Nanobody design against a DUF6998 domain-containing protein

The site on this DUF6998 domain-containing protein, from a Chloroflexia bacterium, posed a mixed chemical problem. A nonpolar patch of proline, valine and aromatic rings lay beside a cluster of arginines and several polar loops, so a binder had to cover greasy surface while also accommodating positive charge and exposed hydrogen-bonding groups.

Target sequence: MDELRARKLIRSANNPVADYAEGLVAAKLDLTLAPGATPGYDAIGRDGTKYQIKARRLRPERPSRQLSAIRNLEKGSFDQLIVVLFDQTFNIEEMWQLPFDVVRDYATYRSHVNAHILNARGAVLADPRSRRLV

Starting nanobody (VHH, 118 residues): EVQLVESGGGLVQPGGSLRLSCAASGYTSSIIAMGWYRQAPGKGREFVAAIFDGGFTYYADSVKGRFTISRDNSKNTVYLQMNSLRAEDTAVYYCAASTGDDGEPEYWGQGTQVTVSS

This is the structural model for those sequences.
């Protein structure tokens, strides 16, 4: 596998839900998507704000809101996290904007994955710095 | 455990059509999404199409309008109808299945060769 192409393709080509969410968020917020191998953020705004985008499909019988792992959170590579929560038919049910400081304050480090895990529910969404966009 | 077996690959002329099949067996009740990926010589593996348990489909831009993913509801089989084939569609096509809501592949088939050449 071509290392450069594989890293770019794996991010956008191997995760259709993430790719779909990134397109929706970029259109809504007028962002430029980063190349697929860009570490630490997925998109950048006109003002230079760096965005990480994470999405999850919610199912009523098992409504987990755990997001995919956040690698190297301590490096501060993004300014805002956009969380997209889809319903079963892939319509946006909720969209949240969380500043980096909120993500850092609420995400829990997990040694077995060497990354931080954030659940998009409860106190993090109630934090006054968190903003619901949809 | 899930096992995936692809079929339907072959040699076809530009502008032609092929239909790929992927049969899933084993613990298939946990599958949320199935899809197709492809890898051309000297290139990385790239996403082609996916279908989710609710019927939602998603396509790579390079194949939109030419390829259609579908599923046989009475069997754990997905299909990829490939029309208006081009030389750049030449690749090994892999079936993939996911048990996660993000659609990230967990299980892979062995691959089937598609060659578009005069």
């Amino acid at each position: 596998m071509d290392e450069l192409r594989a890293r770019k393709l794996i991010r956008s080509a191997n995760n259709p839900v993430a790719d779909y969410a990134e397109g929706l968020v970029a259109a809504k917020l007028d962002l430029t998507l980063a190349p697929g191998a860009t570490p630490g953020y997925d998109a950048i705004g006109r003002d230079g704000t760096k965005y990480q985008i994470k999405a999850r499909r919610l199912r009523p019988e098992r409504p987990s809101r755990q997001l995919s792992a956040i690698r190297n959170l301590e490096k501060g590579s993004f300014d805002q996290l956009i969380v997209v929560l889809f319903d079963q038919t892939f319509n946006i049910e909720e969209m949240w904007q969380l500043p980096f400081d909120v993500v850092r304050d609420y995400a829990t480090y997990r040694s077995h994955v060497n990354a931080h895990i954030l659940n998009a529910r409860g106190a993090v969404l109630a934090d006054p710095r968190s903003r619901r966009l949809v | 455990e899930v096992q995936l077996v692809e079929s339907g690959g072959g040699l076809v002329q530009p502008g032609g059509s092929l239909r790929l099949s992927c049969a899933a067996s084993g613990y298939t009740s946990s599958i949320i999404a199935m899809g197709w990926y492809r890898q051309a010589p000297g290139k990385g593996r790239e996403f082609v199409a996916a279908i989710f348990d609710g019927g939602f489909t998603y396509y790579a831009d390079s194949v939109k309008g030419r390829f259609t993913i579908s599923r046989d509801n009475s069997k754990n089989t997905v299909y990829l109808q490939m029309n208006s084939l081009r030389a750049e569609d030449t690749a090994v096509y892999y079936c993939a299945a996911s048990t996660g809501d993000d659609g990230e592949p967990e299980y892979w088939g062995q691959g089937t060769q598609v060659t578009v050449s005069s």

All structures and outcomes here were computed rather than measured, and may not reflect real binding. Residues were numbered sequentially along each chain, without an antibody numbering scheme. Every edit was made to the binder, and each trial was compared with the working design, meaning the best one up to that point.

In the starting model, binder framework residues Y37 and F47 lay against target N14 and P16, respectively. CDR2 covered the target's nonpolar patch of P16, V17, Y20 and F90, while binder D53 and D101 faced the target's arginines R56, R57 and R59.

Trial 1. The edit was G103->L in CDR3, where the glycine had only grazed target P16 and V17. As a variant of the working design, G103->L was predicted to be a far weaker binder. No reliable placement on the target emerged. The loop may have lacked room for a leucine, or needed a backbone shape that glycine adopts more easily.

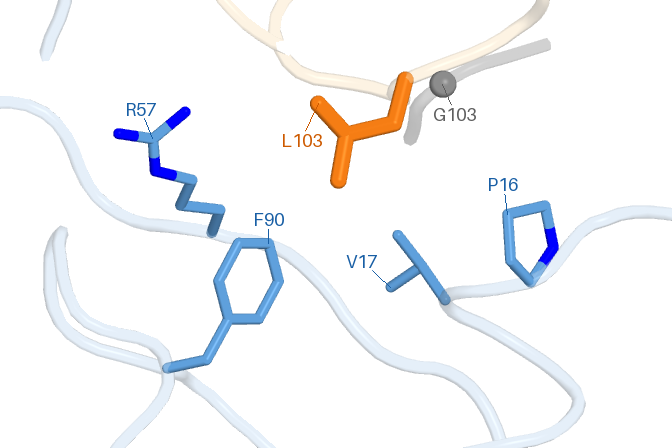
G103->L near target P16, V17, R57 and F90, with the old side chain in gray, the new one in orange and target residues in blue. Each close-up shows one of several predicted models, with close polar atoms joined by dashes; the text counts only contacts that most of the models share.

Trial 2. The edits were Y58->F/D102->R. In CDR2, Y58 had rested against target P16, D19 and Y20 and hydrogen-bonded to D19, while in CDR3, D102 had shared a backbone-to-backbone hydrogen bond with target V17. The computed verdict was strongly detrimental. The model gave no trustworthy complex, so the cost of removing a hydroxyl could not be separated from that of reversing a charge.

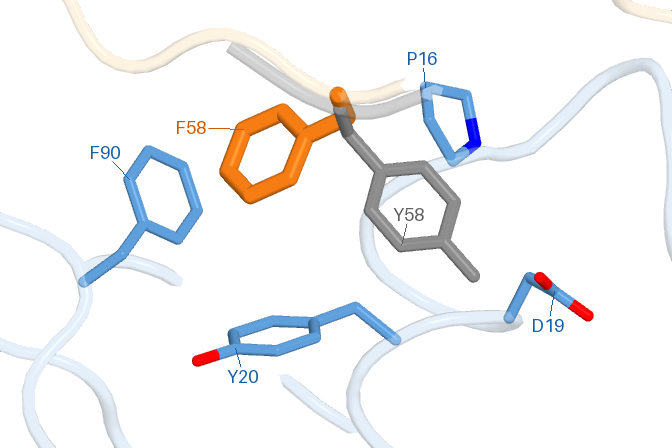
Y58->F, overlaid on the earlier design's pose, with target P16, D19, Y20 and F90.

Trial 3. The edits were D53->A/Y58->F, both in CDR2. D53 had formed a salt bridge with target R57, and Y58 had contacted target P16, D19 and Y20. Against the working design, predicted binding was judged far worse. The binder's position became uncertain. Loss of the salt bridge was a plausible cause, though neither edit was isolated, and the starting sequence remained the working design.

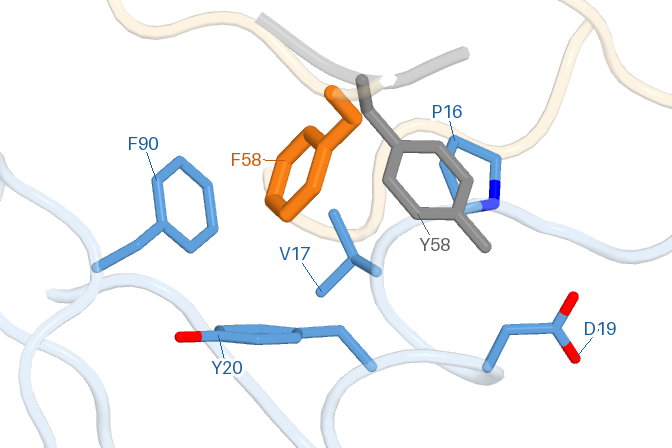
Y58->F beside target P16, V17, D19, Y20 and F90.

Trial 4. The edits were Y58->F/P105->V. Y58 had lain on target P16 and Y20 while bonding to D19, and P105 in CDR3 had just brushed target N14. The variant was entered as a predicted improvement and became the working design. F58 kept target P16 and Y20, gave up D19 and reached F90, whereas V105 made no lasting contact. The pose shifted: binder F52 gained target R57, F56 gained target T89, and D101 formed a backbone-to-backbone hydrogen bond with target R57. Binder A50 and F52 left target P16, and F56 left target Y20. Phenylalanine may have suited the nonpolar patch once removal of the proline let CDR3 settle differently, but the gain could be assigned only to the pair.

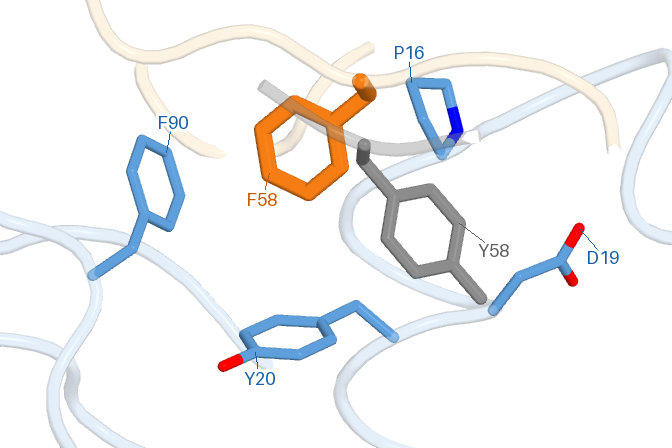
Y58->F with target P16, D19, Y20 and F90.

Trial 5. The edit was D102->R alone. In the shifted pose, D102 had made a backbone hydrogen bond to target N15. Predicted binding was essentially unaffected, and the edit was not kept. R102 preserved that bond, lay along target R56, L67 and S68, and hydrogen-bonded to the backbone of target Q66. These gains were perhaps offset by placing a positive charge near R56 and by two losses, binder F52's contact with target R57 and binder E104's hydrogen bond to target N15.

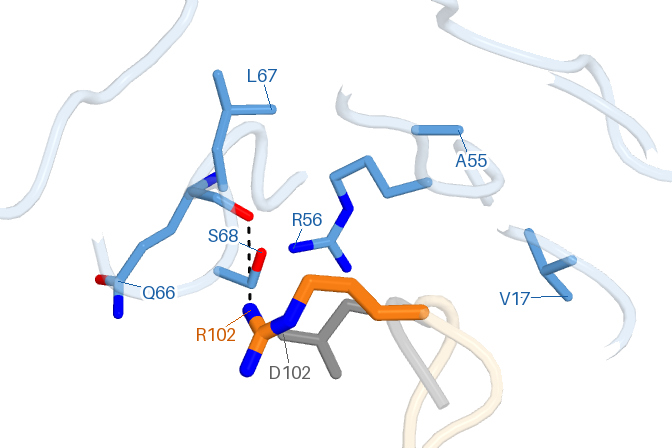
D102->R among target R56, Q66, L67 and S68.

Trial 6. The edit was F56->L in CDR2, where the ring had leaned on target T89 and F90. The change was expected to leave the binder much less able to bind. No dependable complex was obtained. Leucine's forked side chain may have fitted this target loop poorly, which suggested that being nonpolar was not enough here.

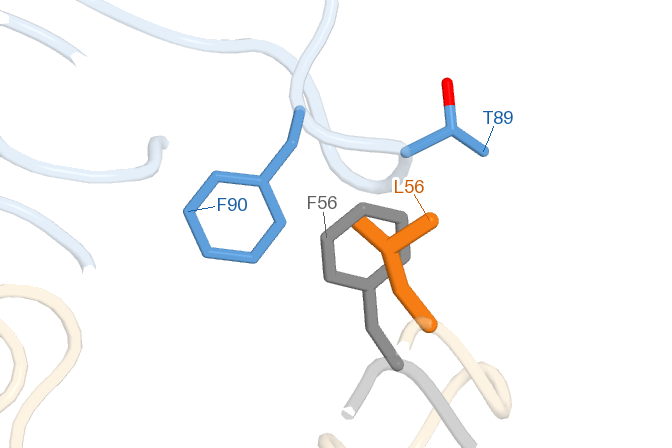
F56->L next to target T89 and F90.

Trial 7. The edits were S29->T/F58->V. S29 in CDR1 had scarcely reached target R62, while F58 had sat against target P16, Y20 and F90. This variant was modelled as a far weaker binder than the working design. It had no well-defined position on the target. Valine was probably too short to span the patch that the ring had covered, although a contribution from S29->T could not be excluded.

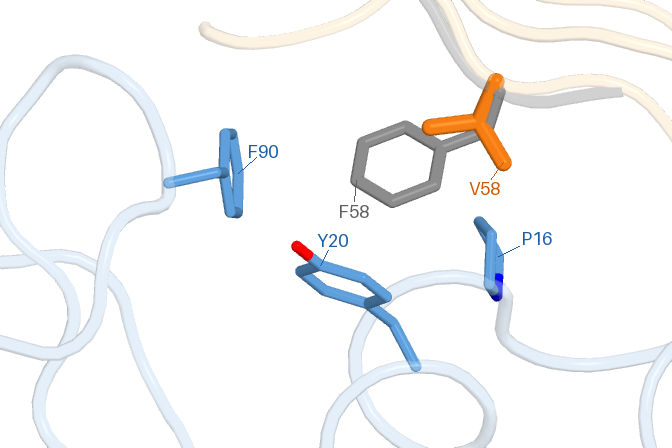
F58->V, superimposed on the earlier design's pose, with target P16, Y20 and F90.

Trial 8. The edits were F56->L/D102->E. F56 had contacted target T89 and F90, and D102 had held its backbone bond to target N15. The predicted effect was severely detrimental. The model could not place the binder with confidence. Since F56->L had been similarly damaging alone, it could account for the result, and little was learned about glutamate at position 102.

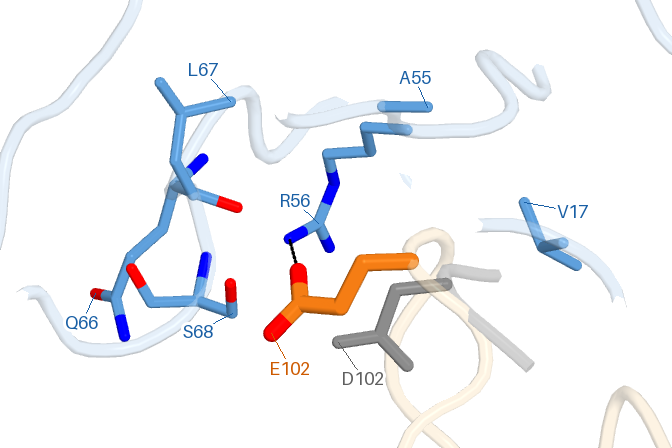
D102->E near target R56, Q66, L67 and S68.

Trial 9. The edit was D53->A alone, at a residue that had made a backbone hydrogen bond to target R57 in the working design. Its computed binding was judged far worse. No credible pose remained. Alanine retains the backbone, so the side chain evidently mattered, perhaps by complementing the target's nearby positive charge or by holding the CDR2 turn in shape.

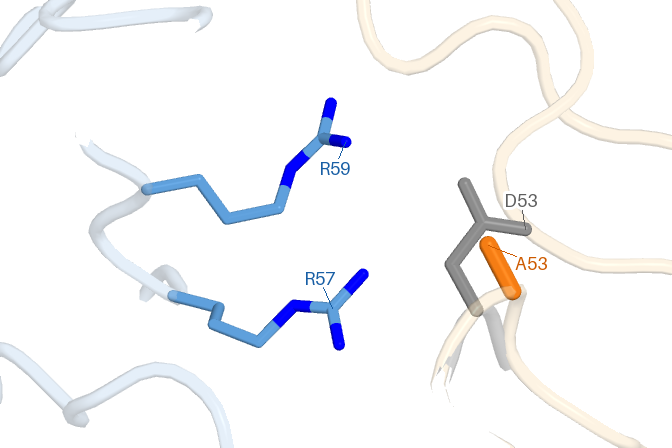
D53->A, laid over the earlier design's pose, with target R57 and R59.

Trial 10. The edits were F56->P/F58->Y. F56 had touched target T89 and F90, and F58 had touched target P16, Y20 and F90. The entry was a large predicted regression from the working design. The arrangement of the complex was unresolved. Proline may have distorted CDR2, or the restored hydroxyl may have fitted poorly in the shifted pose, but the starting design had accommodated Y58, making proline the likelier cause.

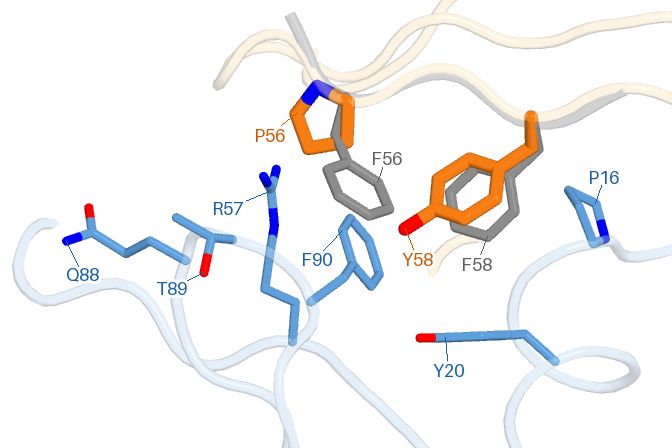
F56->P/F58->Y, overlaid on the earlier design's pose, with target P16, Y20, T89 and F90.

Trial 11. The edits were D53->Q/T99->W. D53 had bonded to target R57, and T99 in CDR3 had made only glancing contact with target R62. Modelled binding suffered greatly. No convincing interface formed. As with alanine, removing the charge at position 53 could have been responsible, though the bulky tryptophan might also have interfered.

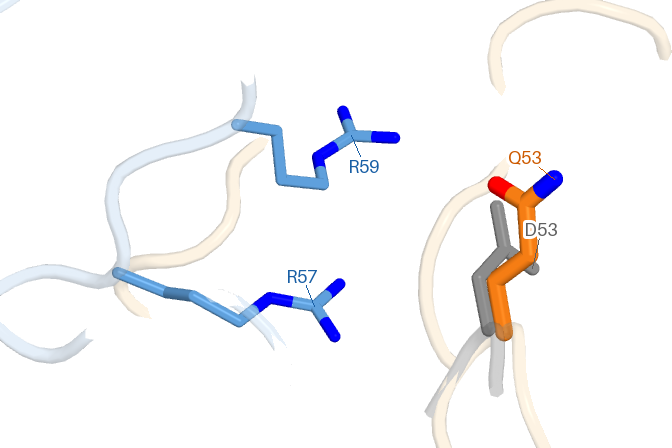
D53->Q, superimposed on the earlier design's pose, with target R57 and R59.

Trial 12. The edits were F56->T/D102->R. F56 had rested on target T89 and F90, and D102 had made its backbone bond to target N15. The pair was expected to leave the binder better able to bind, and both edits were carried forward. T56 stayed against target F90. R102 again kept the N15 bond, stretched along target R56, L67 and S68 despite the like charge, and bonded to the backbone of target Q66. Binder F52's packing and D53's backbone bond with target R57 were lost, as was E104's bond to target N15. Because D102->R alone had been neutral, threonine made the difference, at least alongside R102. Its small, polar side chain may have suited the target's loop edge in a way that leucine had not.

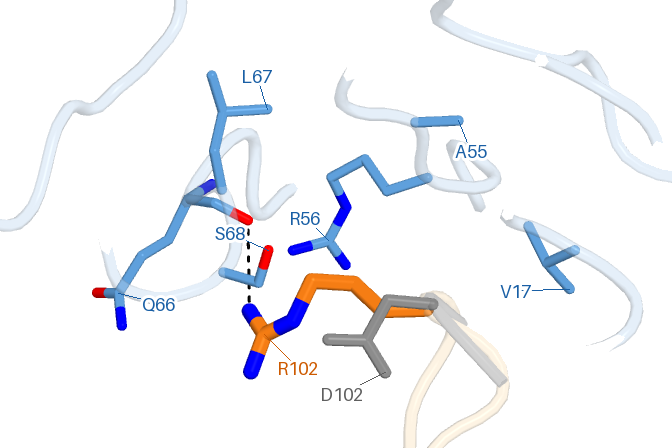
D102->R with target V17, A55, R56, Q66, L67 and S68.

Trial 13. The edit was E104->T in CDR3, where the glutamate had by then only skimmed target N15 and S68. The variant was predicted to be a far weaker binder than the working design. T104 retained a faint contact with N15, and the contacts did not explain so large a loss. The negative charge might have helped offset binder R102 and the target's arginines.

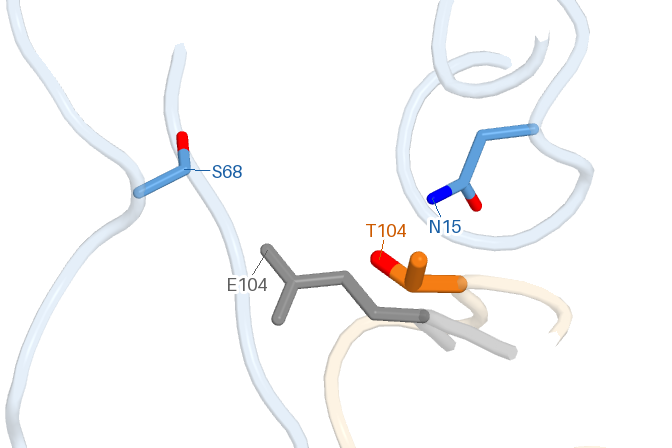
E104->T beside target N15 and S68.

Trial 14. The edits were I32->D/T56->W. I32 in CDR1 had lain against target R59, and T56 against target F90. The computed verdict was heavily detrimental. The binder found no reliable seat. Tryptophan may have crowded the target loop, or aspartate may have sacrificed useful nonpolar contact with the arginine; the trial could not distinguish these.

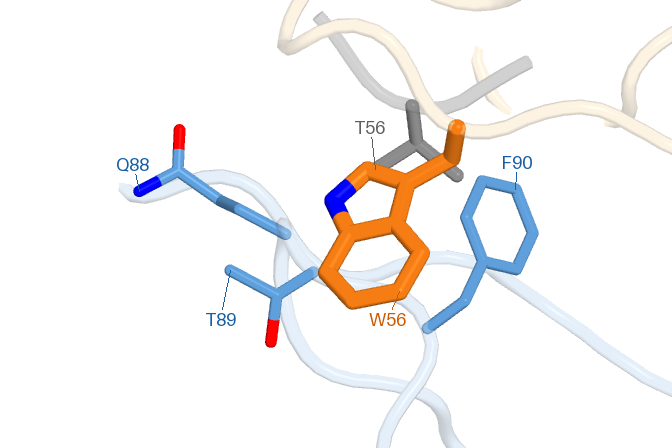
T56->W near target Q88, T89 and F90.

Trial 15. The edit was G54->S in CDR2, where the glycine had made marginal contact with target R57. Predicted binding was judged better, and the variant became the working design. S54 hydrogen-bonded to the backbone of target Q88 and nestled against T89, while binder T99 lost a backbone hydrogen bond to target R62. The small hydroxyl side chain probably added an anchor to the target loop without crowding it.

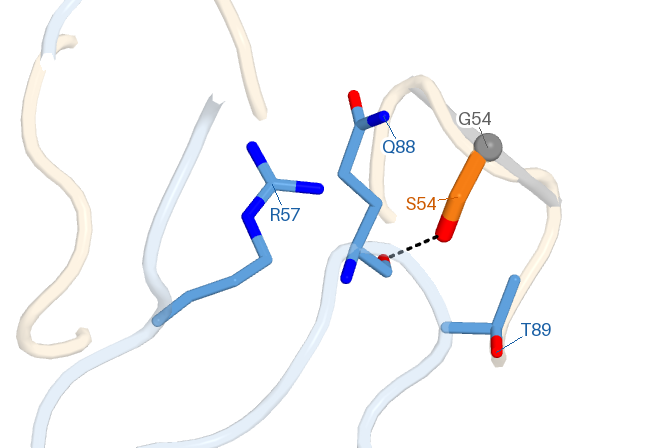
G54->S with target R57, Q88 and T89.

Trial 16. The edits were S54->Y/D101->W. S54 had engaged target Q88 and T89, and D101 in CDR3 had formed salt bridges with target R56, R57 and R59, plus a backbone bond with R57. The variant was entered as a large predicted regression and was not kept. No dependable pose was found. Removing the carboxylate from the arginine cluster was a likely cause, though tyrosine could also have overfilled the serine's place.

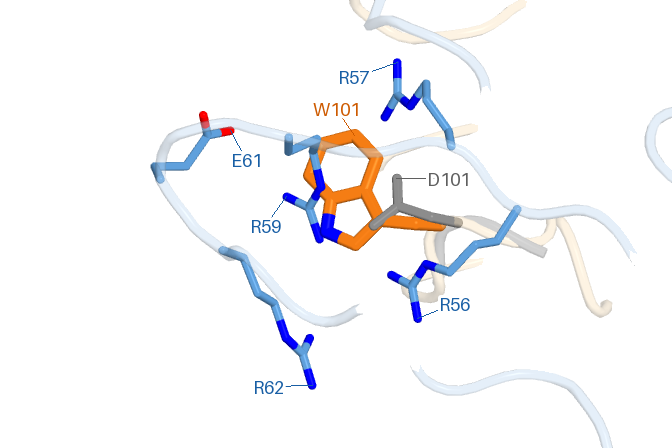
D101->W, laid over the earlier design's pose, with target R56, R57, R59, E61 and R62.

The best design was that of trial 15, carrying G54->S/F56->T/Y58->F/D102->R/P105->V. It was predicted to bind far better than the start, with a confidently modelled interface.

Final sequence: EVQLVESGGGLVQPGGSLRLSCAASGYTSSIIAMGWYRQAPGKGREFVAAIFDSGTTFYADSVKGRFTISRDNSKNTVYLQMNSLRAEDTAVYYCAASTGDRGEVEYWGQGTQVTVSS

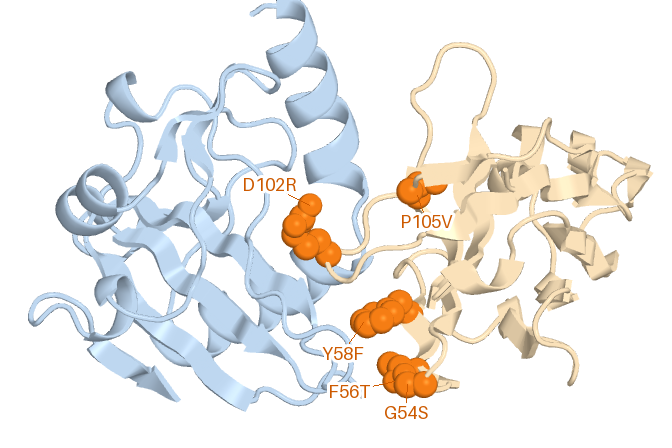
The whole final complex, with the target in pale blue, the binder in pale orange and side chains that differ from the start as orange spheres.

Overall, the predictions favored acidic binder residues facing the target's arginines, with D101 bridging R56, R57 and R59 and D53 pairing with R57. They favored aromatic cover for the nonpolar patch, with binder F58 on target P16, Y20 and F90 and binder F52 on V17 and F90. Binder Y37 and F47 held target N14, although they, like F52, were never varied. Along the target's Q88 to F90 loop, small hydroxyl side chains were preferred, and in the final model binder S54 and T56 bonded to the backbones of Q88 and T89. Binder R102 was part of a gain only alongside T56, and V105 was tested only with F58. The predictions argued against removing the acid at binder position 53 or 104 and against leucine at 56 or 103. Less directly, from paired edits, they also disfavored shrinking the ring at 58, replacing D101, putting proline at 56, or adding very bulky side chains at 54 or 56.